# Substitutions in a minibinder against a TRAM domain-containing protein

The target is a TRAM domain-containing protein from Sphingomonadaceae.

Target sequence, possibly a single domain: MDERLKTLQAQIIADQLAFNQATVGKRTRVLIEKPGRKPGQLVGKSPWLQSVHVYADGARIGDMIDVDIVSAGPNSLAGELTTRKEAA

Starting binder: NDGDDDRMRLARLRRRFRGKFRRHLLKRFLKRARDPEDRRIVVRILDRRVDRQFDRLDDREIIFLAENLQ

Structure prediction before any mutation:
């Protein structure tokens, strides 16, 4: 049982990382919750409860913003503000 | 009574989000568990995770997730 549990827990961790990595290159909505550790960095949550770190100097806690995901780790995603490349 | 309507609406949102989140976790984490006992263990682990994460969500977070998980 203990070895079975360890194996299954490791699989869940790997699948979480894979899900986070599969989010790279996608845009997601993020609810901004708190400042991050670095200047201008904020932390929020995606609709799937992923933790998302983003530099968004103009955003405030409580804002819902669109974030492009650029990298991922087991515990969090890193995102960038969606860039408007042209006006319609 | 407006307070009862809002509380019922929020409770429905919490139930809907919890269900969607649970189904998402099962779909993602259960496909590699082949043995029936392994599957039961994974379901138990995932249900505890859903409970912990749901307990941490405030009303603002529930509304956000419900609105964005259509």
């Amino acid at each position: 049982m203990d070895e079975r549990l360890k194996t299954l827990q490791a699989q869940i961790i790997a699948d979480q990382l894979a899900f986070n990595q599969a989010t790279v290159g996608k845009r997601t909505r993020v609810l901004i919750e708190k400042p991050g550790r670095k200047p201008g960095q904020l932390v929020g949550k995606s609709p799937w409860l992923q933790s998302v770190h983003v530099y968004a100097d103009g955003a405030r806690i409580g804002d819902m913003i669109d974030v492009d995901i650029v990298s991922a780790g087991p515990n969090s995603l890193a995102g960038e503000l969606t860039t408007r490349k042209e006006a319609a | 009574n407006d307070g009862d309507d809002d509380r019922m609406r929020l409770a429905r949102l919490r139930r809907r989000f919890r269900g969607k989140f649970r189904r998402h976790l099962l779909k993602r984490f259960l496909k590699r568990a082949r043995d029936p006992e392994d599957r039961r263990i994974v379901v138990r682990i995932l249900d505890r995770r859903v409970d912990r994460q749901f307990d941490r969500l405030d009303d603002r977070e529930i509304i956000f997730l419900a609105e964005n998980l259509q």

All structures and outcomes here come from computation, not from experiments.

## Trial 1: E61F and F64Y

How would you describe the impact of E61F and F64Y on binding? Negative, the prediction says. The binder's Phe64 lies across a target patch formed by Arg29, Val30, Leu31, Ser46, Pro47 and Met64, whereas tyrosine keeps only Met64. Binder Asn68 also loses its contacts. These losses seem to outweigh the new Phe61's reach to target Lys45 and Leu49, and the starting design remains the current lead.

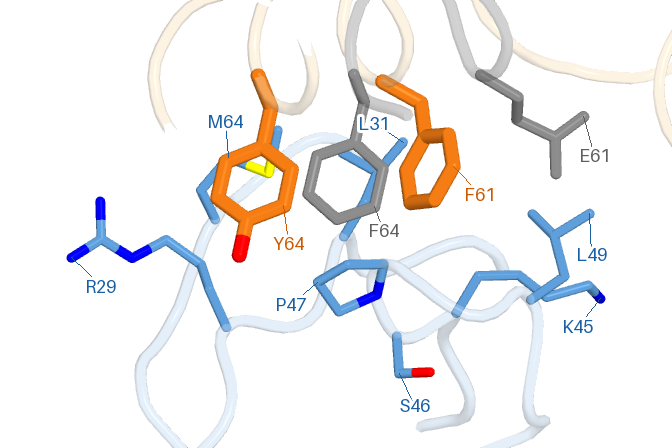
E61F and F64Y, with old side chains in gray, new ones in orange, and target residues including Leu31, Lys45 and Met64 in blue. Throughout, dashed lines are the polar contacts of just the one model drawn; a bond that most other predictions lack is treated as absent in the text.

## Trial 2: D35E and L69R

After D35E and L69R, how well does this binder bind? Far less well, by prediction. Binder Asp35 originally forms a salt bridge with target Arg4, while Leu69 rests against target Pro47 and Trp48. The variant cannot be placed reliably, so its contacts offer no explanation.

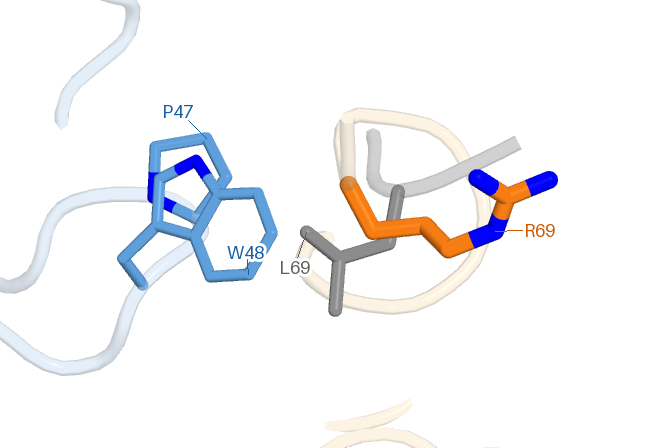
L69R beside target Pro47 and Trp48.

## Trial 3: F29R and R60E

Would F29R and R60E make a stronger or weaker binder? Much weaker, as modelled, with no dependable bound structure. In the current lead, Phe29 covers target Ile12, Asp15 and Gln16, and Arg60 touches target Leu31. Putting a charge against Ile12 could be costly, but so could reversing the one beside Leu31.

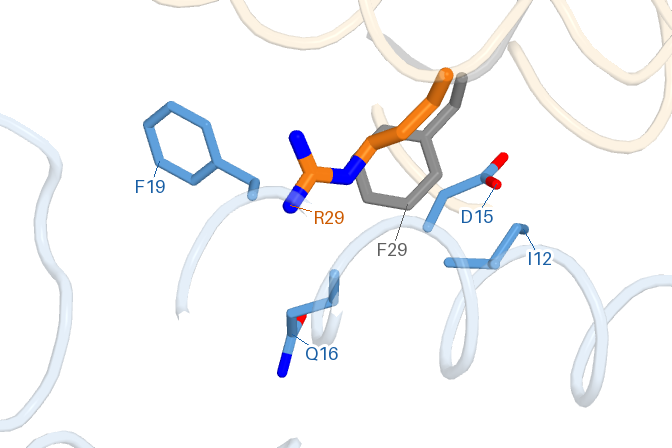
F29R with target Ile12, Asp15, Gln16 and Phe19.

## Trial 4: R28F and R49K

What happens to binding with R28F and R49K? It is predicted to go down. Binder Phe28 keeps the arginine's contact with target Phe19 and adds Asp15. Binder Lys49, however, drops the hydrogen bond to target Gln16. That loss may matter, as may setting a nonpolar ring beside an acid.

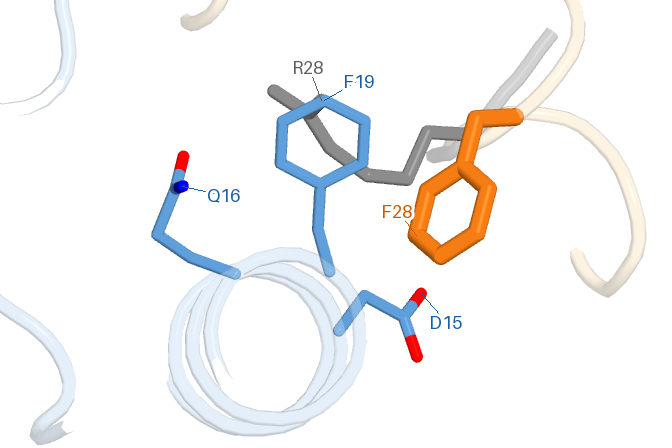
R28F near target Asp15, Gln16 and Phe19.

## Trial 5: F21L and E37R

Are F21L and E37R likely to make the binder stickier? No, it is expected to be less sticky. Binder Leu21 still meets target Trp48 and Leu49, though with a smaller side chain. E37R turns an acidic neighbor of target Arg4 into a positive one, plausibly causing repulsion, and binder Ile41 loses touch with that arginine.

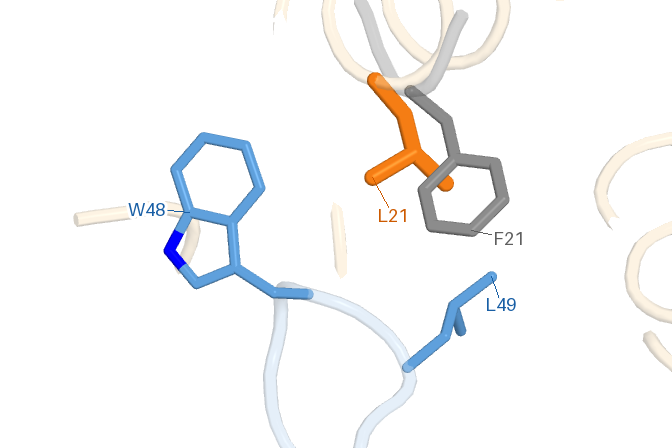
F21L against target Trp48 and Leu49.

## Trial 6: A33I and E61T

What impact do A33I and E61T have on binding? A positive one, according to the prediction. Binder Thr61 keeps contact with target Leu31 while removing a negative charge near target Glu33. Binder Ile33 grazes target Leu8 and Gln11, where alanine had no lasting contact.

Relief of repulsion is a plausible reason, though neither substitution is tested alone. The gain comes despite losses elsewhere, including binder Arg49's hydrogen bond to target Gln16. This variant becomes the current lead.

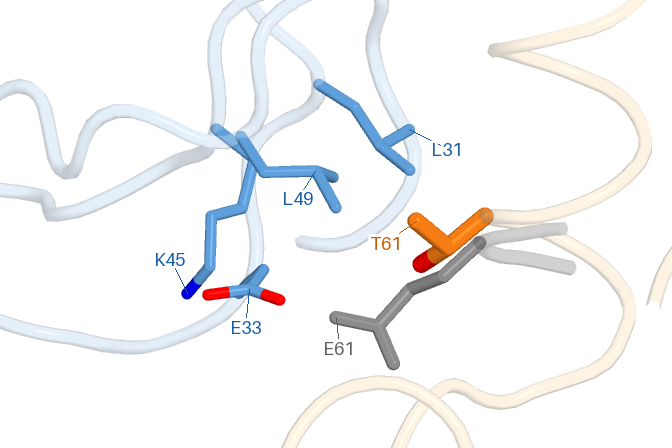
E61T among target Leu31, Glu33, Lys45 and Leu49.

## Trial 7: D35M and R60F

How well does the binder hold on after D35M and R60F? Far less well, as computed. Binder Phe60 touches target Leu31 and Gly62 just as arginine did, but Met35 gives up the salt bridge to target Arg4. The missing charge pair is the more visible suspect.

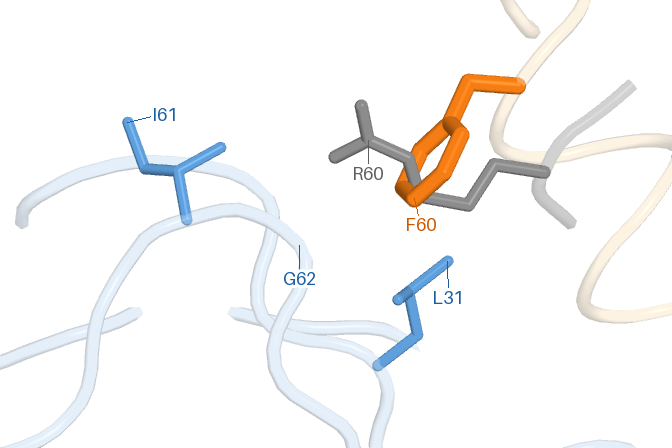
R60F beside target Leu31, Ile61 and Gly62.

## Trial 8: R32K and F64W

With R32K and F64W, would you call the binder stronger or weaker? Weaker, by prediction. Binder Lys32 fails to keep the salt bridge with target Asp15. The bulkier Trp64 retains target Leu31 and Met64 and adds Gly62, but leaves the rest of phenylalanine's patch, suggesting a poor fit. Binder Arg60 also disengages.

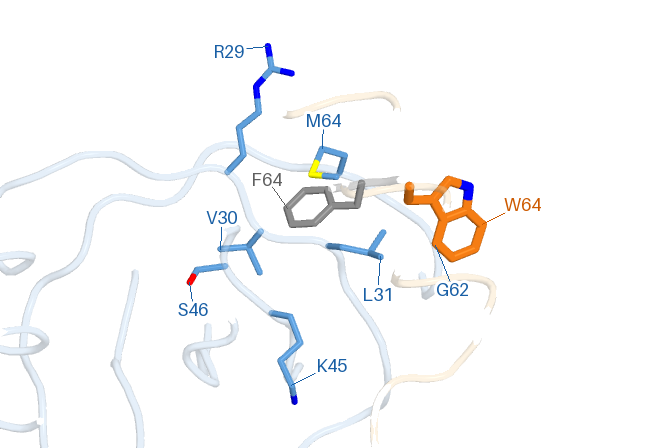
F64W with target residues including Leu31, Gly62 and Met64.

## Trial 9: M8A and F29V

What happens to binding in the M8A and F29V variant? It is expected to go up. Binder position 8 makes no stable target contact either way. Binder Val29 keeps target Asp15 but gives up Ile12 and Gln16, while binder His24 gains target Phe19. The contacts do not clearly explain the improvement. Both substitutions join the current lead.

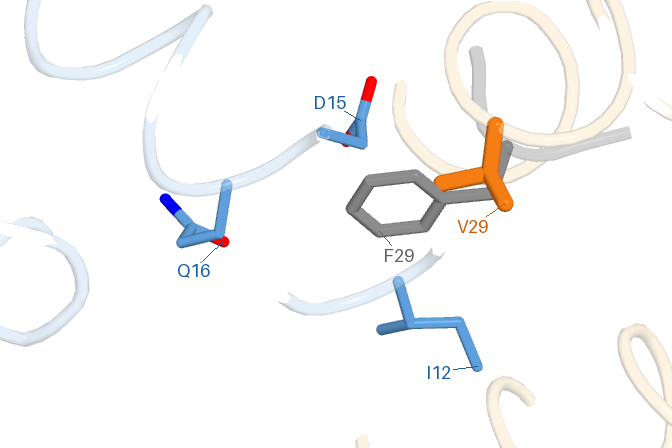
F29V facing target Ile12, Asp15 and Gln16.

## Trial 10: H24D and N68E

Should H24D and N68E make the binder stickier? No, predicted binding is about unchanged. Binder Asp24 abandons histidine's contacts with target Phe19 and Trp48. Binder Glu68 stays against target Arg29 and Pro47 and adds a salt bridge to that arginine. Loss and gain may cancel, and neither substitution is kept.

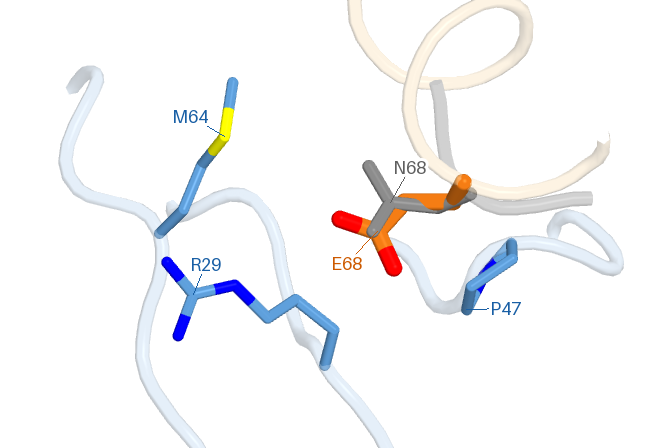
N68E near target Arg29, Pro47 and Met64.

## Trial 11: L46Y and F64V

How would you describe the effect of L46Y and F64V? Strongly negative for predicted binding. Binder Tyr46 meets target Ile12 as leucine did. Binder Val64 reaches only Leu31 of the target patch, probably because valine is too short to span a surface that suits a flat ring.

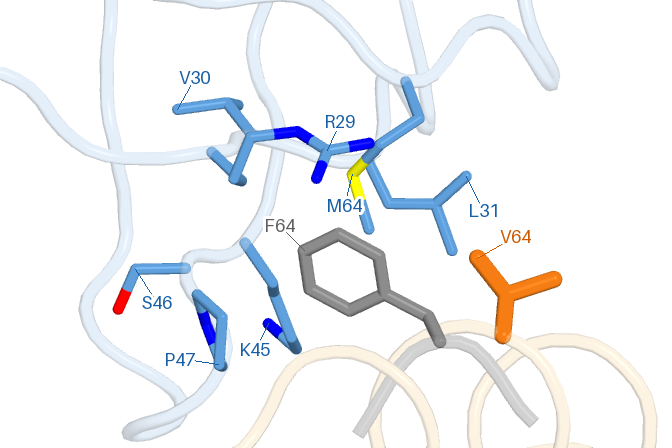
F64V with target residues including Leu31, Pro47 and Met64.

## Trial 12: L57F and L69R

After L57F and L69R, how well does the design bind? About as well as before, as modelled, so the current lead stands. Binder Phe57 keeps target Leu49 and adds Lys45. Binder Arg69 preserves leucine's contacts with target Pro47 and Trp48, perhaps through its hydrocarbon stem. This casts suspicion on D35E in trial 2, although the surrounding sequences differ.

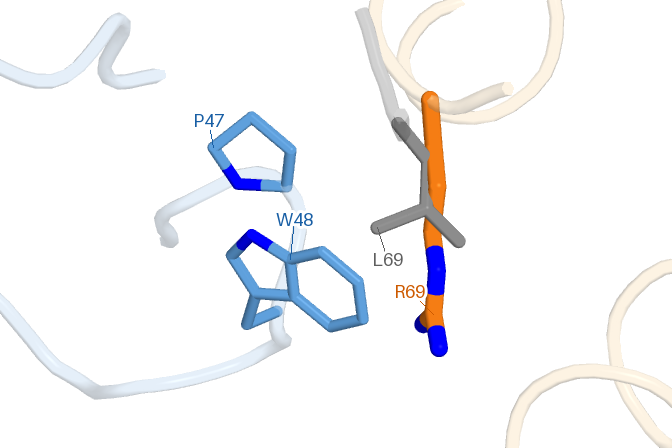
L69R alongside target Pro47 and Trp48.

## Trial 13: F54W and L65V

Would F54W and L65V give a stronger or weaker binder? Stronger, the prediction says. Binder Trp54 contacts target Leu49 as phenylalanine did, while Val65 only brushes target Pro47 and Leu49, where leucine sat more firmly. A larger ring and a smaller neighbor might fit together better, but the contacts show no clear cause. Both enter the current lead.

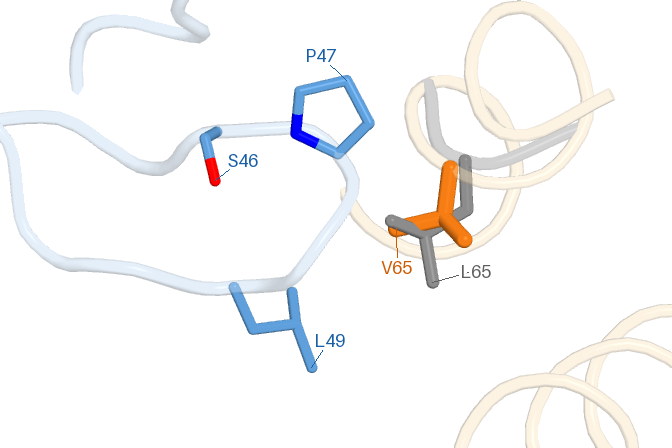
L65V near target Ser46, Pro47 and Leu49.

## Trial 14: L25F and L69M

Where does binding go with L25F and L69M? Sharply down, by prediction. Binder position 25 trades a faint contact with target Asp15 for one with Gln16, and Met69 keeps target Trp48 but loses Pro47. Target Asp15 also switches its salt bridge from binder Arg28 to Arg32. These modest shifts do not readily explain so large a drop.

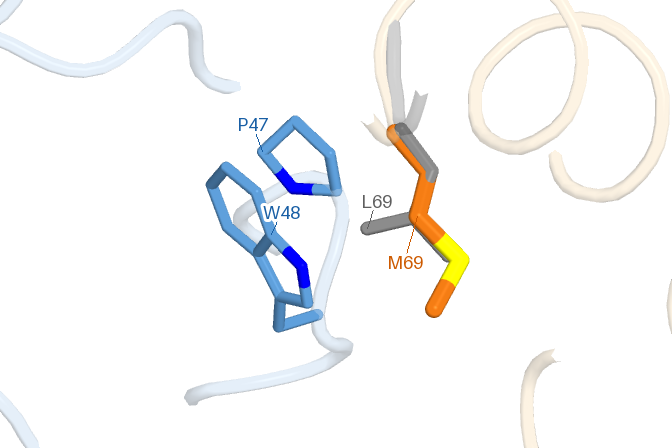
L69M beside target Pro47 and Trp48.

## Trial 15: F21E and L57E

Are F21E and L57E likely to add stickiness? No, the variant is predicted to be far less sticky, and its placement is uncertain. In the current lead, Phe21 and Leu57 both cover target Leu49, with Phe21 also against target Trp48. Carboxylates are presumably poor partners for this greasy surface, since burying them costs their contact with water.

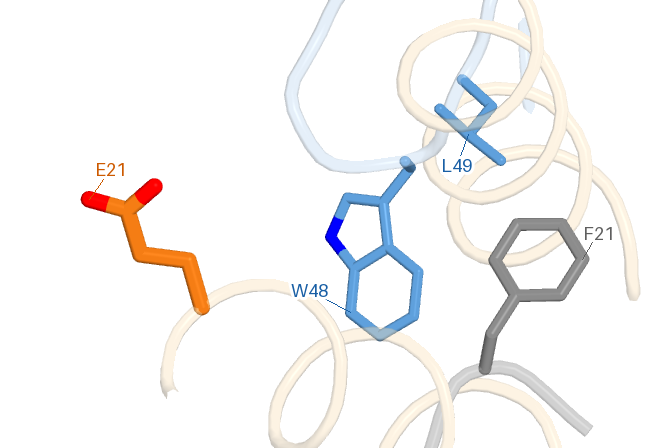
F21E, laid onto the earlier design's pose, with target Trp48 and Leu49.

## Trial 16: R49K and F64D

What is the impact of R49K and F64D on binding? Strongly negative, as computed. Binder Lys49 loses only a glancing contact with target Ile12. Binder Asp64 forfeits nearly the whole target patch, just skimming Met64, which suggests that a small acid cannot stand in for the ring.

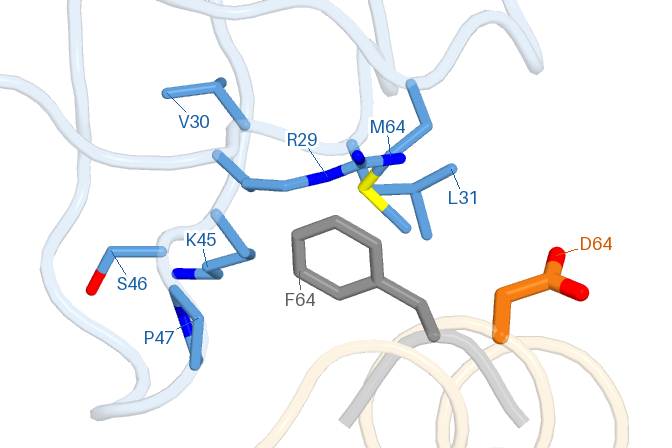
F64D with target residues including Arg29, Leu31 and Met64.

## Trial 17: T61D and F64L

How well does the binder bind after T61D and F64L? Much less well, in the model. Binder Asp61 puts a negative charge back beside target Glu33. Binder Leu64 holds target Ser46, Pro47 and Met64 but misses Arg29, Val30 and Leu31. Repulsion and reduced coverage may both contribute.

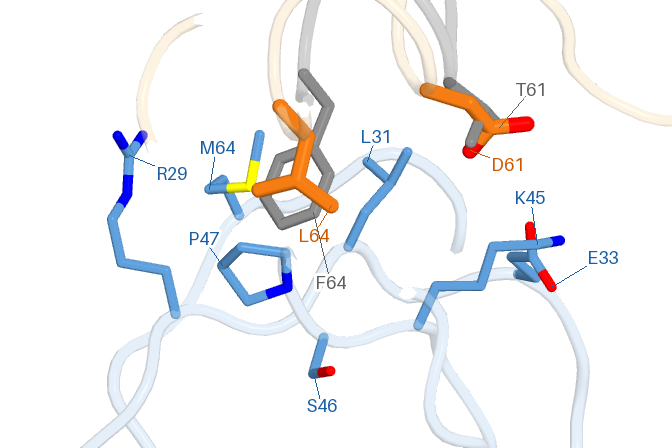
T61D and F64L with target residues including Leu31, Glu33 and Pro47.

## Trial 18: F64L and N68Y

Is the binder stronger or weaker with F64L and N68Y? Far weaker, by prediction. Binder Leu64 again misses target Val30 and Leu31. Binder Tyr68 gains a hydrogen bond to target Trp48 but leaves Arg29, and binder Leu69 loses target Pro47. F64L is the common thread with trial 17, though it is never tested alone.

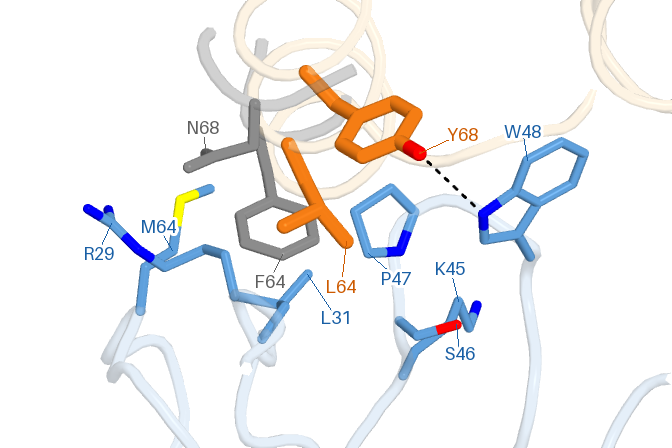
F64L and N68Y with target residues including Arg29, Pro47 and Trp48.

## The resulting design

The best design comes from trial 13 and carries M8A, F29V, A33I, F54W, E61T and L65V. It is predicted to bind far better than the start, with a confidently modelled interface.

Final sequence: NDGDDDRARLARLRRRFRGKFRRHLLKRVLKRIRDPEDRRIVVRILDRRVDRQWDRLDDRTIIFVAENLQ

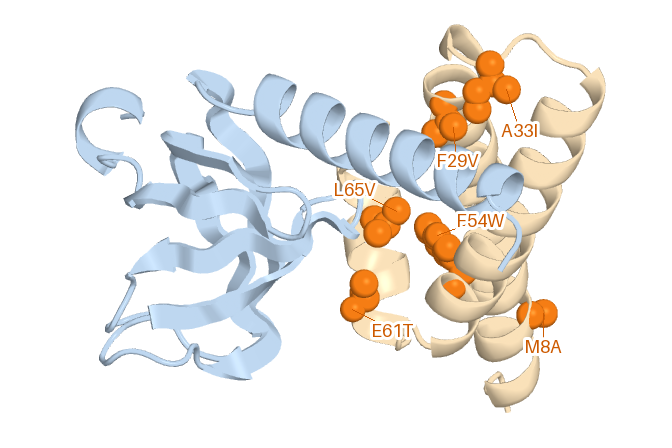
The final complex, with the target in pale blue, the binder in pale orange and side chains that differ from the start as orange spheres.

## What this target wants

Because substitutions come in pairs, lessons about single positions are inferences. The predictions most consistently favor phenylalanine at binder position 64, spanning the target patch around Leu31, Pro47 and Met64. They also favor nonpolar cover for target Trp48 and Leu49, supplied by binder Phe21, Trp54 and Leu57.

Along the target's helix, the favored design sets binder Asp35, Glu37 and Asp38 around target Arg4, and binder Arg28 against target Asp15. Between these charge pairs, the binder's aliphatic Ile41, Val42, Ile45 and Leu46 cover target Leu8 and Ile12. Larger is not always better: the improved designs carry valine at binder positions 29 and 65 and a small, neutral threonine at 61.

The predictions argue against replacing binder Phe64 or Asp35, placing acids against target Leu49, or bringing like charges near target Arg4 or Glu33.